The binder covered a patch of profilin from Mesocestoides corti where exposed strands meet neighbouring loops and short helical stretches, a surface mixing greasy side chains, open backbone and positive charges. The binder itself was a 74-residue miniprotein that presented two helices to this patch.

Target sequence: MSWDAILNSMLQYPKVTCGCLAGVDGVIWSSSPEFKPSQEDILKIVKVASSGQNESVSISGKKLITVRCGGNELSATGSEYAIHARVLTKAVVIAANSDPKNNPGVNCLLSTASCATANHLASSGF

Starting binder sequence: NNLSETEIELLEAMDELDAEATRKFHKVFDELEKTGDEEEADRKLKELAREYSAKFRKLDKEMREYLERRRAQQ

A model of the two together, with the target as the first chain:
Amino acid sequence: MSWDAILNSMLQYPKVTCGCLAGVDGVIWSSSPEFKPSQEDILKIVKVASSGQNESVSISGKKLITVRCGGNELSATGSEYAIHARVLTKAVVIAANSDPKNNPGVNCLLSTASCATANHLASSGF
Amino acid sequence: NNLSETEIELLEAMDELDAEATRKFHKVFDELEKTGDEEEADRKLKELAREYSAKFRKLDKEMREYLERRRAQQ
Repeated sequence: MSWDAILNSMLQYPKVTCGCLAGVDGVIWSSSPEFKPSQEDILKIVKVASSGQNESVSISGKKLITVRCGGNELSATGSEYAIHARVLTKAVVIAANSDPKNNPGVNCLLSTASCATANHLASSGF
Repeated sequence: NNLSETEIELLEAMDELDAEATRKFHKVFDELEKTGDEEEADRKLKELAREYSAKFRKLDKEMREYLERRRAQQ
């Protein structure tokens, strides 16, 4: 199954409008067309999720406030995006919603989608 | 799905907290858009982040402790 096919499966989860599969080195393997975190964005997400030290993250210059982090997971919300990230040995999975204001509670749905996708990748050695 | 009543209650509490936090953060984002006052928005966002991170940490801890107890009883 290609990286694009795995991403597309994650996008079928409720309220997931965009997302990204990347290496823990911040190199994108697949992303939805308008969701383009920089390498620096991805590295910061990996750092905060792994360390559990609550710091803001960003997606393409848009600040997100982190509300949960640690245990290789991160939930954050901002004006344009809400995200949930799951960090694995080799990969990071980011599920996102591009309209969080109109979708209160969406981060829990993003958690379900990203964790299910991450579990699939982990079973495949990533 | 064989979720216990306790797991369901904790997940529902997390959903409610997530929704509440989102509404409060977006009130600050809306105020920032209207006033342009980035320093006040940053101050408010930091305070809200501290408050909700603590609340989520408490719920995460309760869930972990419940699951550990349940596993030990099996």

All structures and binding outcomes here came from computation, and none was measured. Each trial was made on the best design so far and compared with it.

The first trial combined the binder replacements D18E and L45M. On the first helix, D18 had hydrogen-bonded to the backbone of the target's N107 and C108, while L45, on the second, rested against the target's I65. The result was a large predicted loss, with no reliable pose. Glutamate's extra length may have misplaced the acidic group, but either replacement could have been responsible.

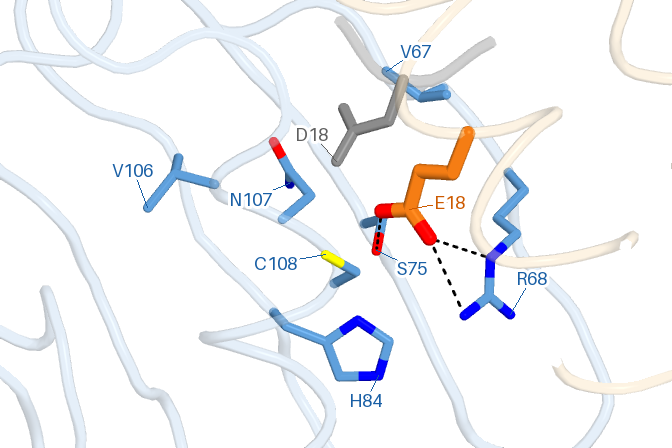
D18E near the target's V106, N107 and C108, with the old side chain gray, the new one orange and target residues blue. These views use one predicted model apiece and draw its polar contacts as dashes; the text goes by what most predictions agree on, which may be fewer bonds.

Next came F29W, on the first helix, where phenylalanine had lain against the target's G78 and S79. This was predicted to boost binding, and it was carried forward. Tryptophan kept that loop contact and also reached the target's I65. Its broader ring probably covered enough extra surface to offset the binder's lost hydrogen bonds from D18 to C108 and from H26 to G78.

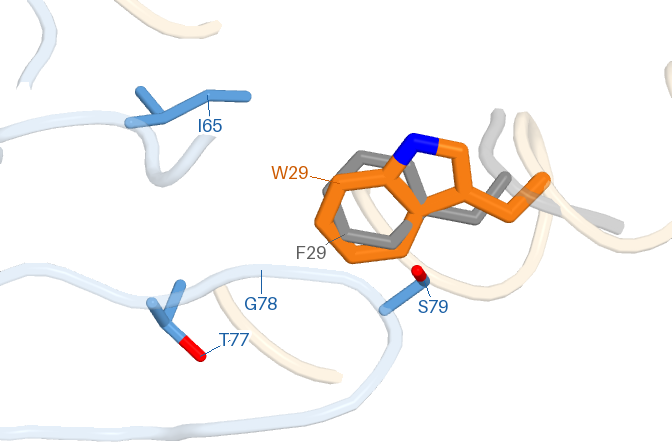
F29W beside the target's I65, T77, G78 and S79.

The third trial, F56H, changed a second-helix ring that sat against the target's V67 and R68. It was expected to hurt binding badly, and the complex could not be placed with confidence. Histidine is smaller and more polar, so it may have been a poor cover for valine and the greasy stem of arginine.

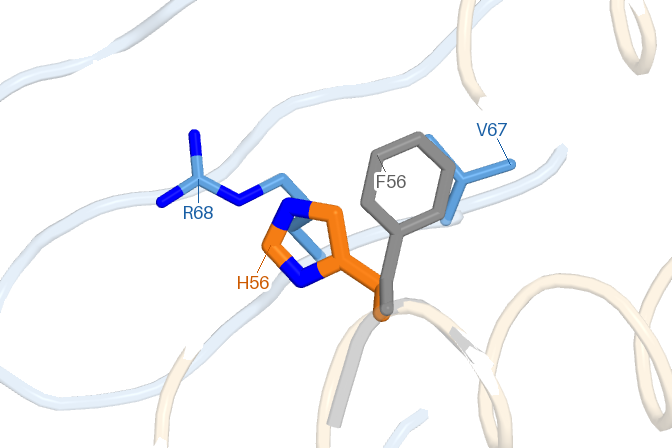
F56H, overlaid on the earlier pose, with the target's V67 and R68.

W29S replaced the tryptophan spanning the target's I65, G78 and S79. The variant was predicted to bind far more weakly and had no dependable pose. Serine presumably left bare the surface that either aromatic ring had covered.

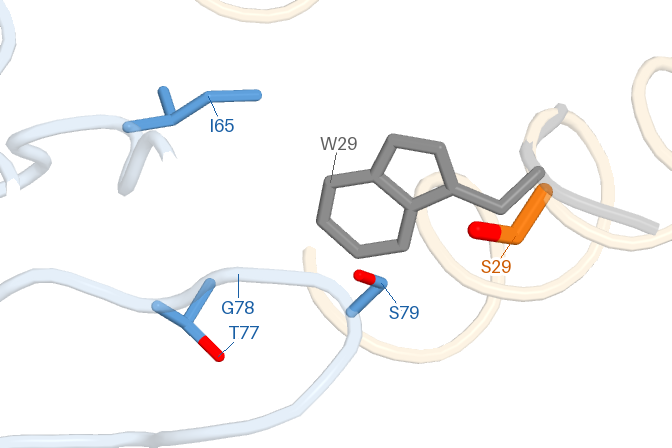
W29S, overlaid on the earlier pose, with the target's I65, G78 and S79.

In the fifth trial, T22R altered a first-helix threonine that touched the target's P104. A large predicted loss followed, again without a trustworthy pose. A long, charged arginine may have found too little room against this loop.

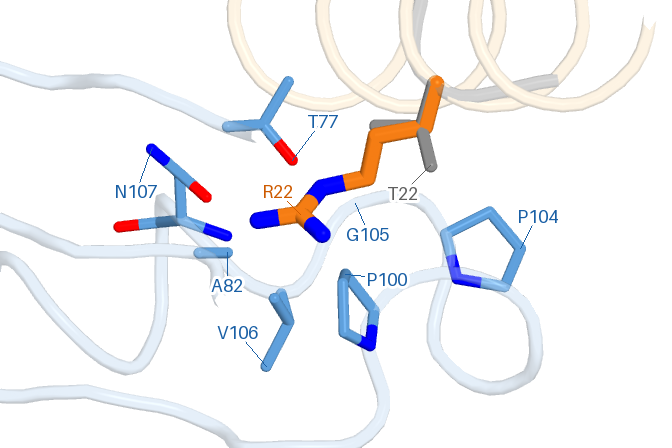
T22R, overlaid on the earlier pose, near the target's P100, P104 and N107.

F25V changed a first-helix phenylalanine that contacted the target's I65, V67 and T77. It was predicted to diminish binding sharply. Valine touched only I65, and although the binder's H26 regained its hydrogen bond to G78, the short side chain apparently left too much of the strand surface uncovered.

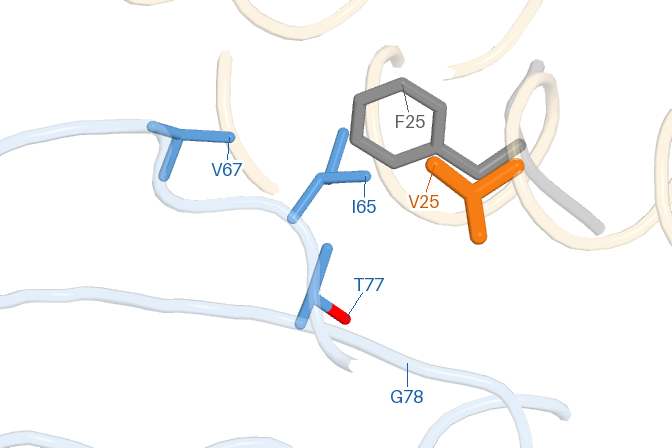
F25V facing the target's I65, V67 and T77.

The seventh trial, F25L, put leucine in place of the same ring over the target's I65, V67 and T77. This variant was predicted to bind much more weakly. With no reliable pose, there were no contacts to explain why, though leucine's different shape may have fitted poorly among these particular neighbours.

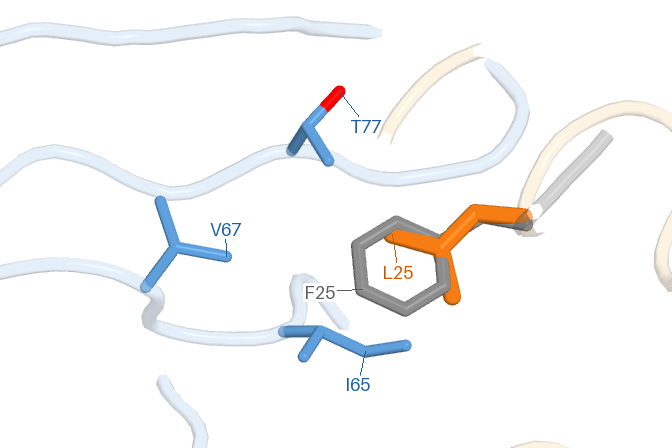
F25L, overlaid on the earlier pose, with the target's I65, V67 and T77.

T22I revisited the threonine beside the target's P104. The outcome was a large predicted loss, and the pose was uncertain. Isoleucine keeps threonine's branching but adds bulk and drops the hydroxyl. Taken with the arginine result, this suggested a snug site that favoured something small.

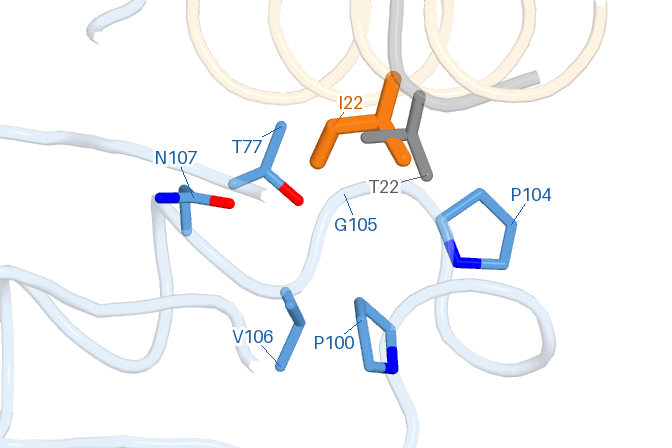
T22I near the target's T77, P100 and P104.

With F25G, the ninth trial removed the side chain lying on the target's I65, V67 and T77. That was expected to hurt binding greatly. Glycine made no lasting contact, and the binder's D60 lost its salt bridge to the target's R68, although H26 recovered its bond to G78. Glycine probably left a gap and may also have loosened the helix.

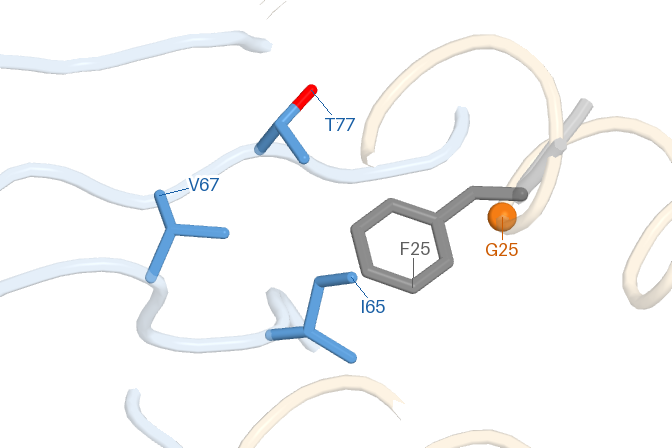
F25G opposite the target's I65, V67 and T77.

D30G replaced a first-helix aspartate that formed a salt bridge with the target's K101. It brought a steep predicted loss and no convincing pose. Both the missing charge and glycine's flexibility were plausible causes.

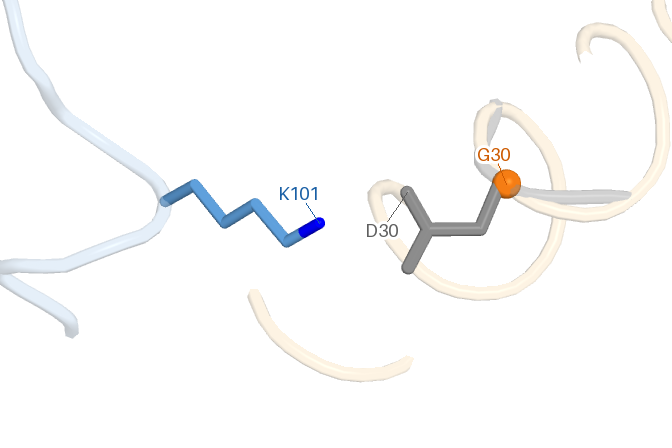
D30G, overlaid on the earlier pose, with the target's K101.

In the eleventh trial, D15Y changed an aspartate early in the first helix that touched the target's C108. The result was a large predicted gain, so it joined F29W in the best design so far. Tyrosine contacted the target's G105 as well as C108. A flat ring can lie close to glycine, which has no side chain in the way, and probably suited this uncharged spot better than an acid.

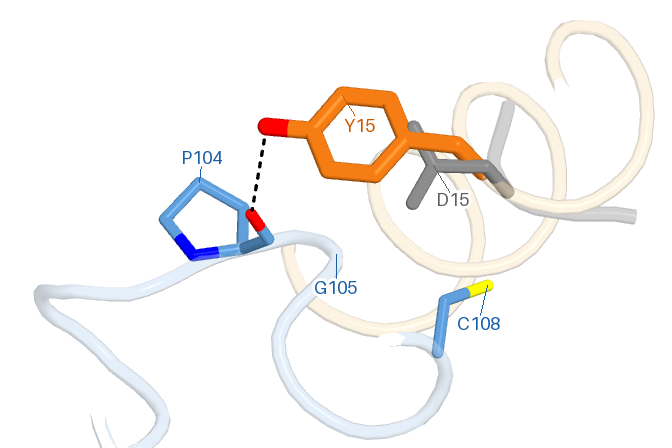
D15Y with the target's P104, G105 and C108.

F25Y and D60R were tried together. F25 had covered the target's I65, V67 and T77, and D60, on the second helix, had paired with its R68. The combination was predicted to diminish binding severely. Tyrosine touched only T77, while arginine reached the target's E73 but brought a positive charge close to R68. Poorer packing, repulsion or both could have been to blame.

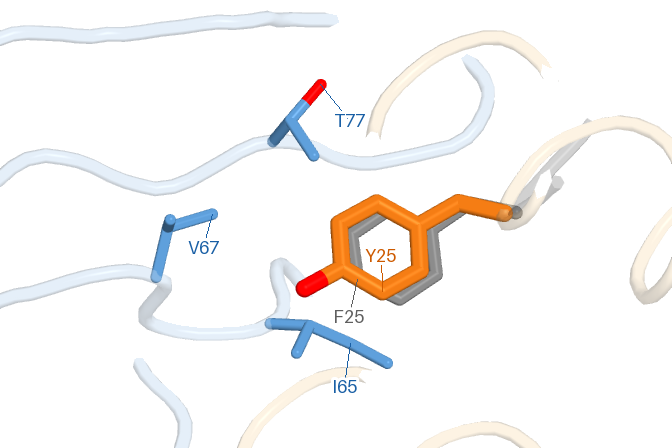
F25Y against the target's I65, V67 and T77.

The thirteenth trial, D30E, lengthened the acid paired with the target's K101. Predicted binding was essentially unchanged, and aspartate stayed. Glutamate preserved the salt bridge, suggesting that the flexible lysine could accommodate either length.

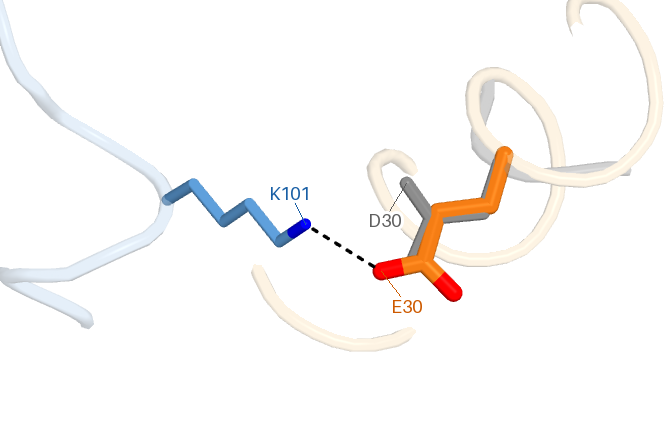
D30E and the target's K101.

L45W enlarged the leucine resting on the target's I65. The variant was predicted to bind far more weakly. Tryptophan still touched I65 but gained no new partner, while the binder's D18 traded backbone bonds with G105 and V106 for one with C108, and H26 moved from S79 toward T77. The bulky ring may have nudged the whole binder out of its preferred position.

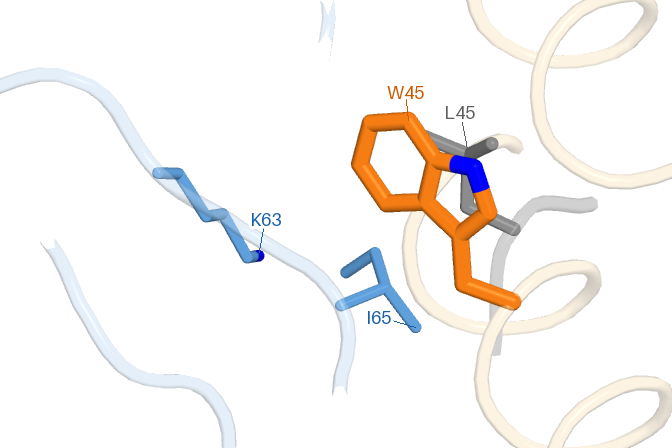
L45W near the target's K63 and I65.

The fifteenth trial paired D18S with S53Y. D18 had hydrogen-bonded to the target's backbone at G105, V106 and N107, and S53, on the second helix, to the target's N54 and the backbone of V67. Together they were expected to hurt binding heavily, and no reliable pose emerged. Serine may have fallen short of the loop, or tyrosine may have crowded a close approach, but the effects could not be separated.

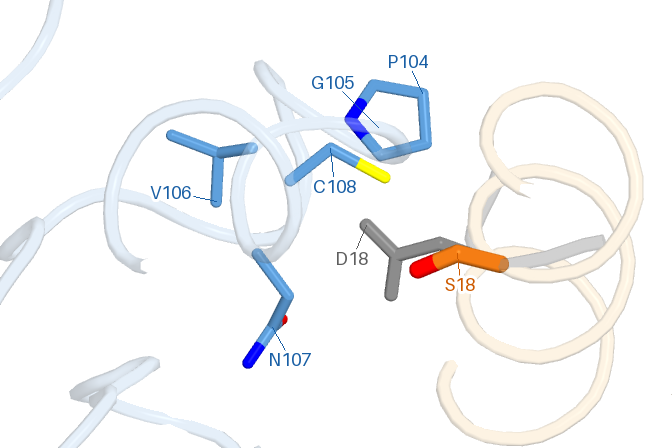
D18S beside the target's P104, G105, V106, N107 and C108.

W29L came with D60W, replacing the ring over the target's I65, G78 and S79 and the acid paired with its R68. The pair gave a large predicted loss. Leucine reached only S79, and the new tryptophan made no stable contact. Reduced coverage and the missing salt bridge could each have contributed.

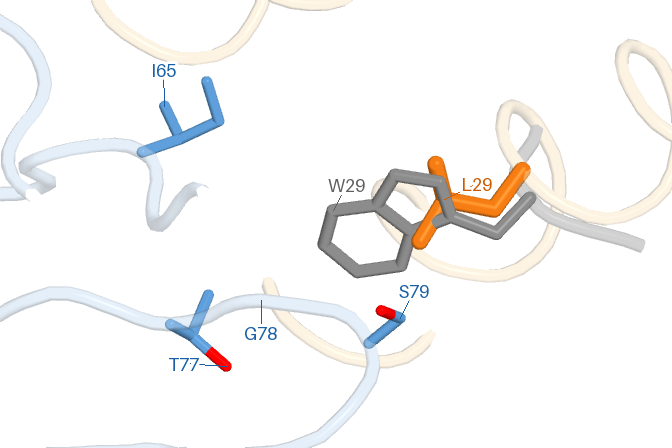
W29L with the target's I65, G78 and S79.

In the seventeenth trial, F56Y added a hydroxyl to the ring lying on the target's V67 and R68. This was predicted to diminish binding, though less severely than histidine had. Both contacts remained and the binder's M14 newly touched C108, so the contacts did not explain the loss. Both replacements of F56 were more polar, hinting that the site preferred a purely nonpolar ring.

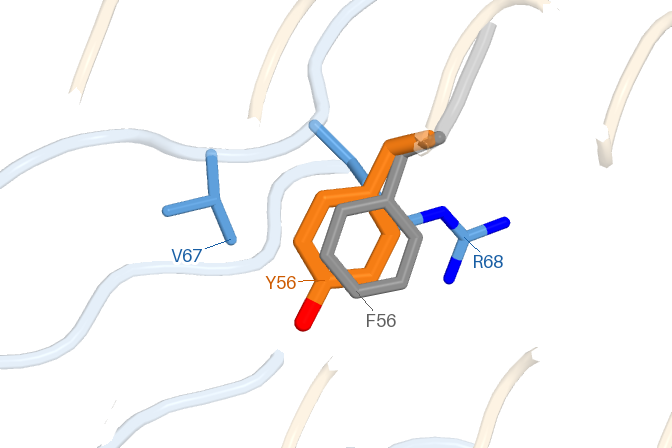
F56Y against the target's V67 and R68.

F25L and H26F changed neighbouring positions on the first helix. F25 had contacted the target's I65, V67 and T77, and H26 its S79 and K101. This design was predicted to bind more tightly, and both replacements were kept. Leucine held I65 and T77, the binder's Y52 picked up V67, and F26 added the target's P100 to the contacts histidine had made. A nonpolar ring plausibly suited proline and the stem of lysine. Leucine alone had brought a predicted loss, but that was before D15Y, and H26F was never tried alone, so the gain belonged to the pair.

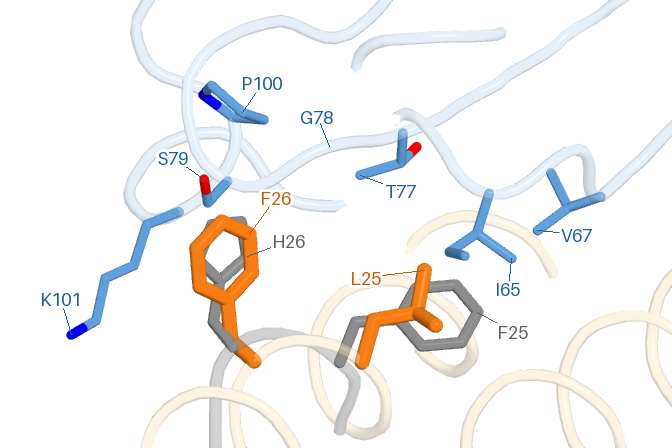
H26F and F25L with the target's I65, V67, T77, S79, P100 and K101.

A49I enlarged a second-helix alanine that only grazed the target's N54, I65 and T66. It was expected to hurt binding substantially. Isoleucine settled against I65, but the binder's L45 lost that contact and D42 lost its salt bridge to the target's K63. The added bulk probably propped this part of the helix away from the surface.

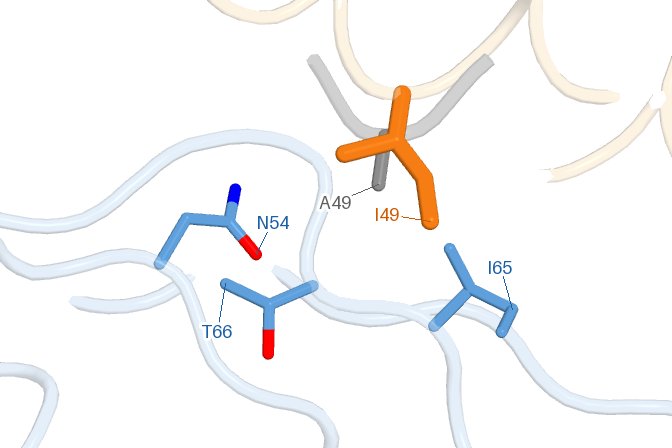
A49I near the target's N54, I65 and T66.

The best design overall carried D15Y, F25L, H26F and F29W. It had a confidently modelled interface and was predicted to bind much more tightly than the start.

Final binder sequence: NNLSETEIELLEAMYELDAEATRKLFKVWDELEKTGDEEEADRKLKELAREYSAKFRKLDKEMREYLERRRAQQ

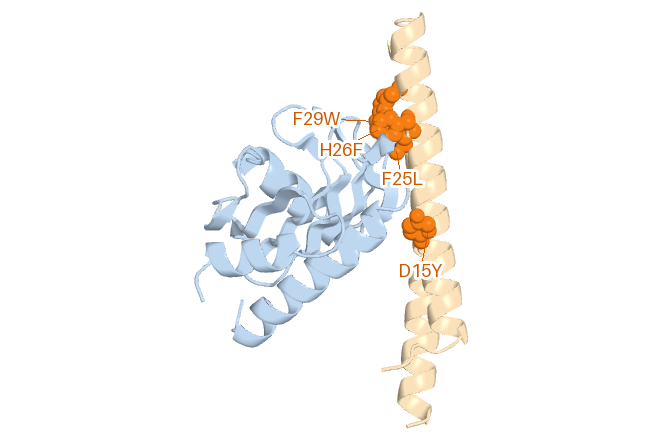
The final complex, with the target pale blue, the binder pale orange and side chains that differ from the start as orange spheres.

For this target, the predictions favoured broad rings along the binder's first helix: tyrosine at 15 over the target's G105 and C108, tryptophan at 29 across I65, G78 and S79, and phenylalanine at 26 against P100 and K101. Position 25 needed a sizeable nonpolar side chain over the strands, with leucine favoured only in the design that also had F26. On the second helix, phenylalanine was preferred at 56, against the target's V67 and R68.

Around this packing, the favoured designs kept the binder's D18 bonded to the target's backbone from G105 to N107, S53 near N54, and acids at 30, 42 and 60 facing K101, K63 and R68. Either acid served at 30, while 18, 53 and 60 were changed only in pairs and 42 never, so their individual importance was less certain. The predictions argued against extra bulk at 22, 45 and 49, small side chains at 25 and 29, glycine at 30 and more polar rings at 56.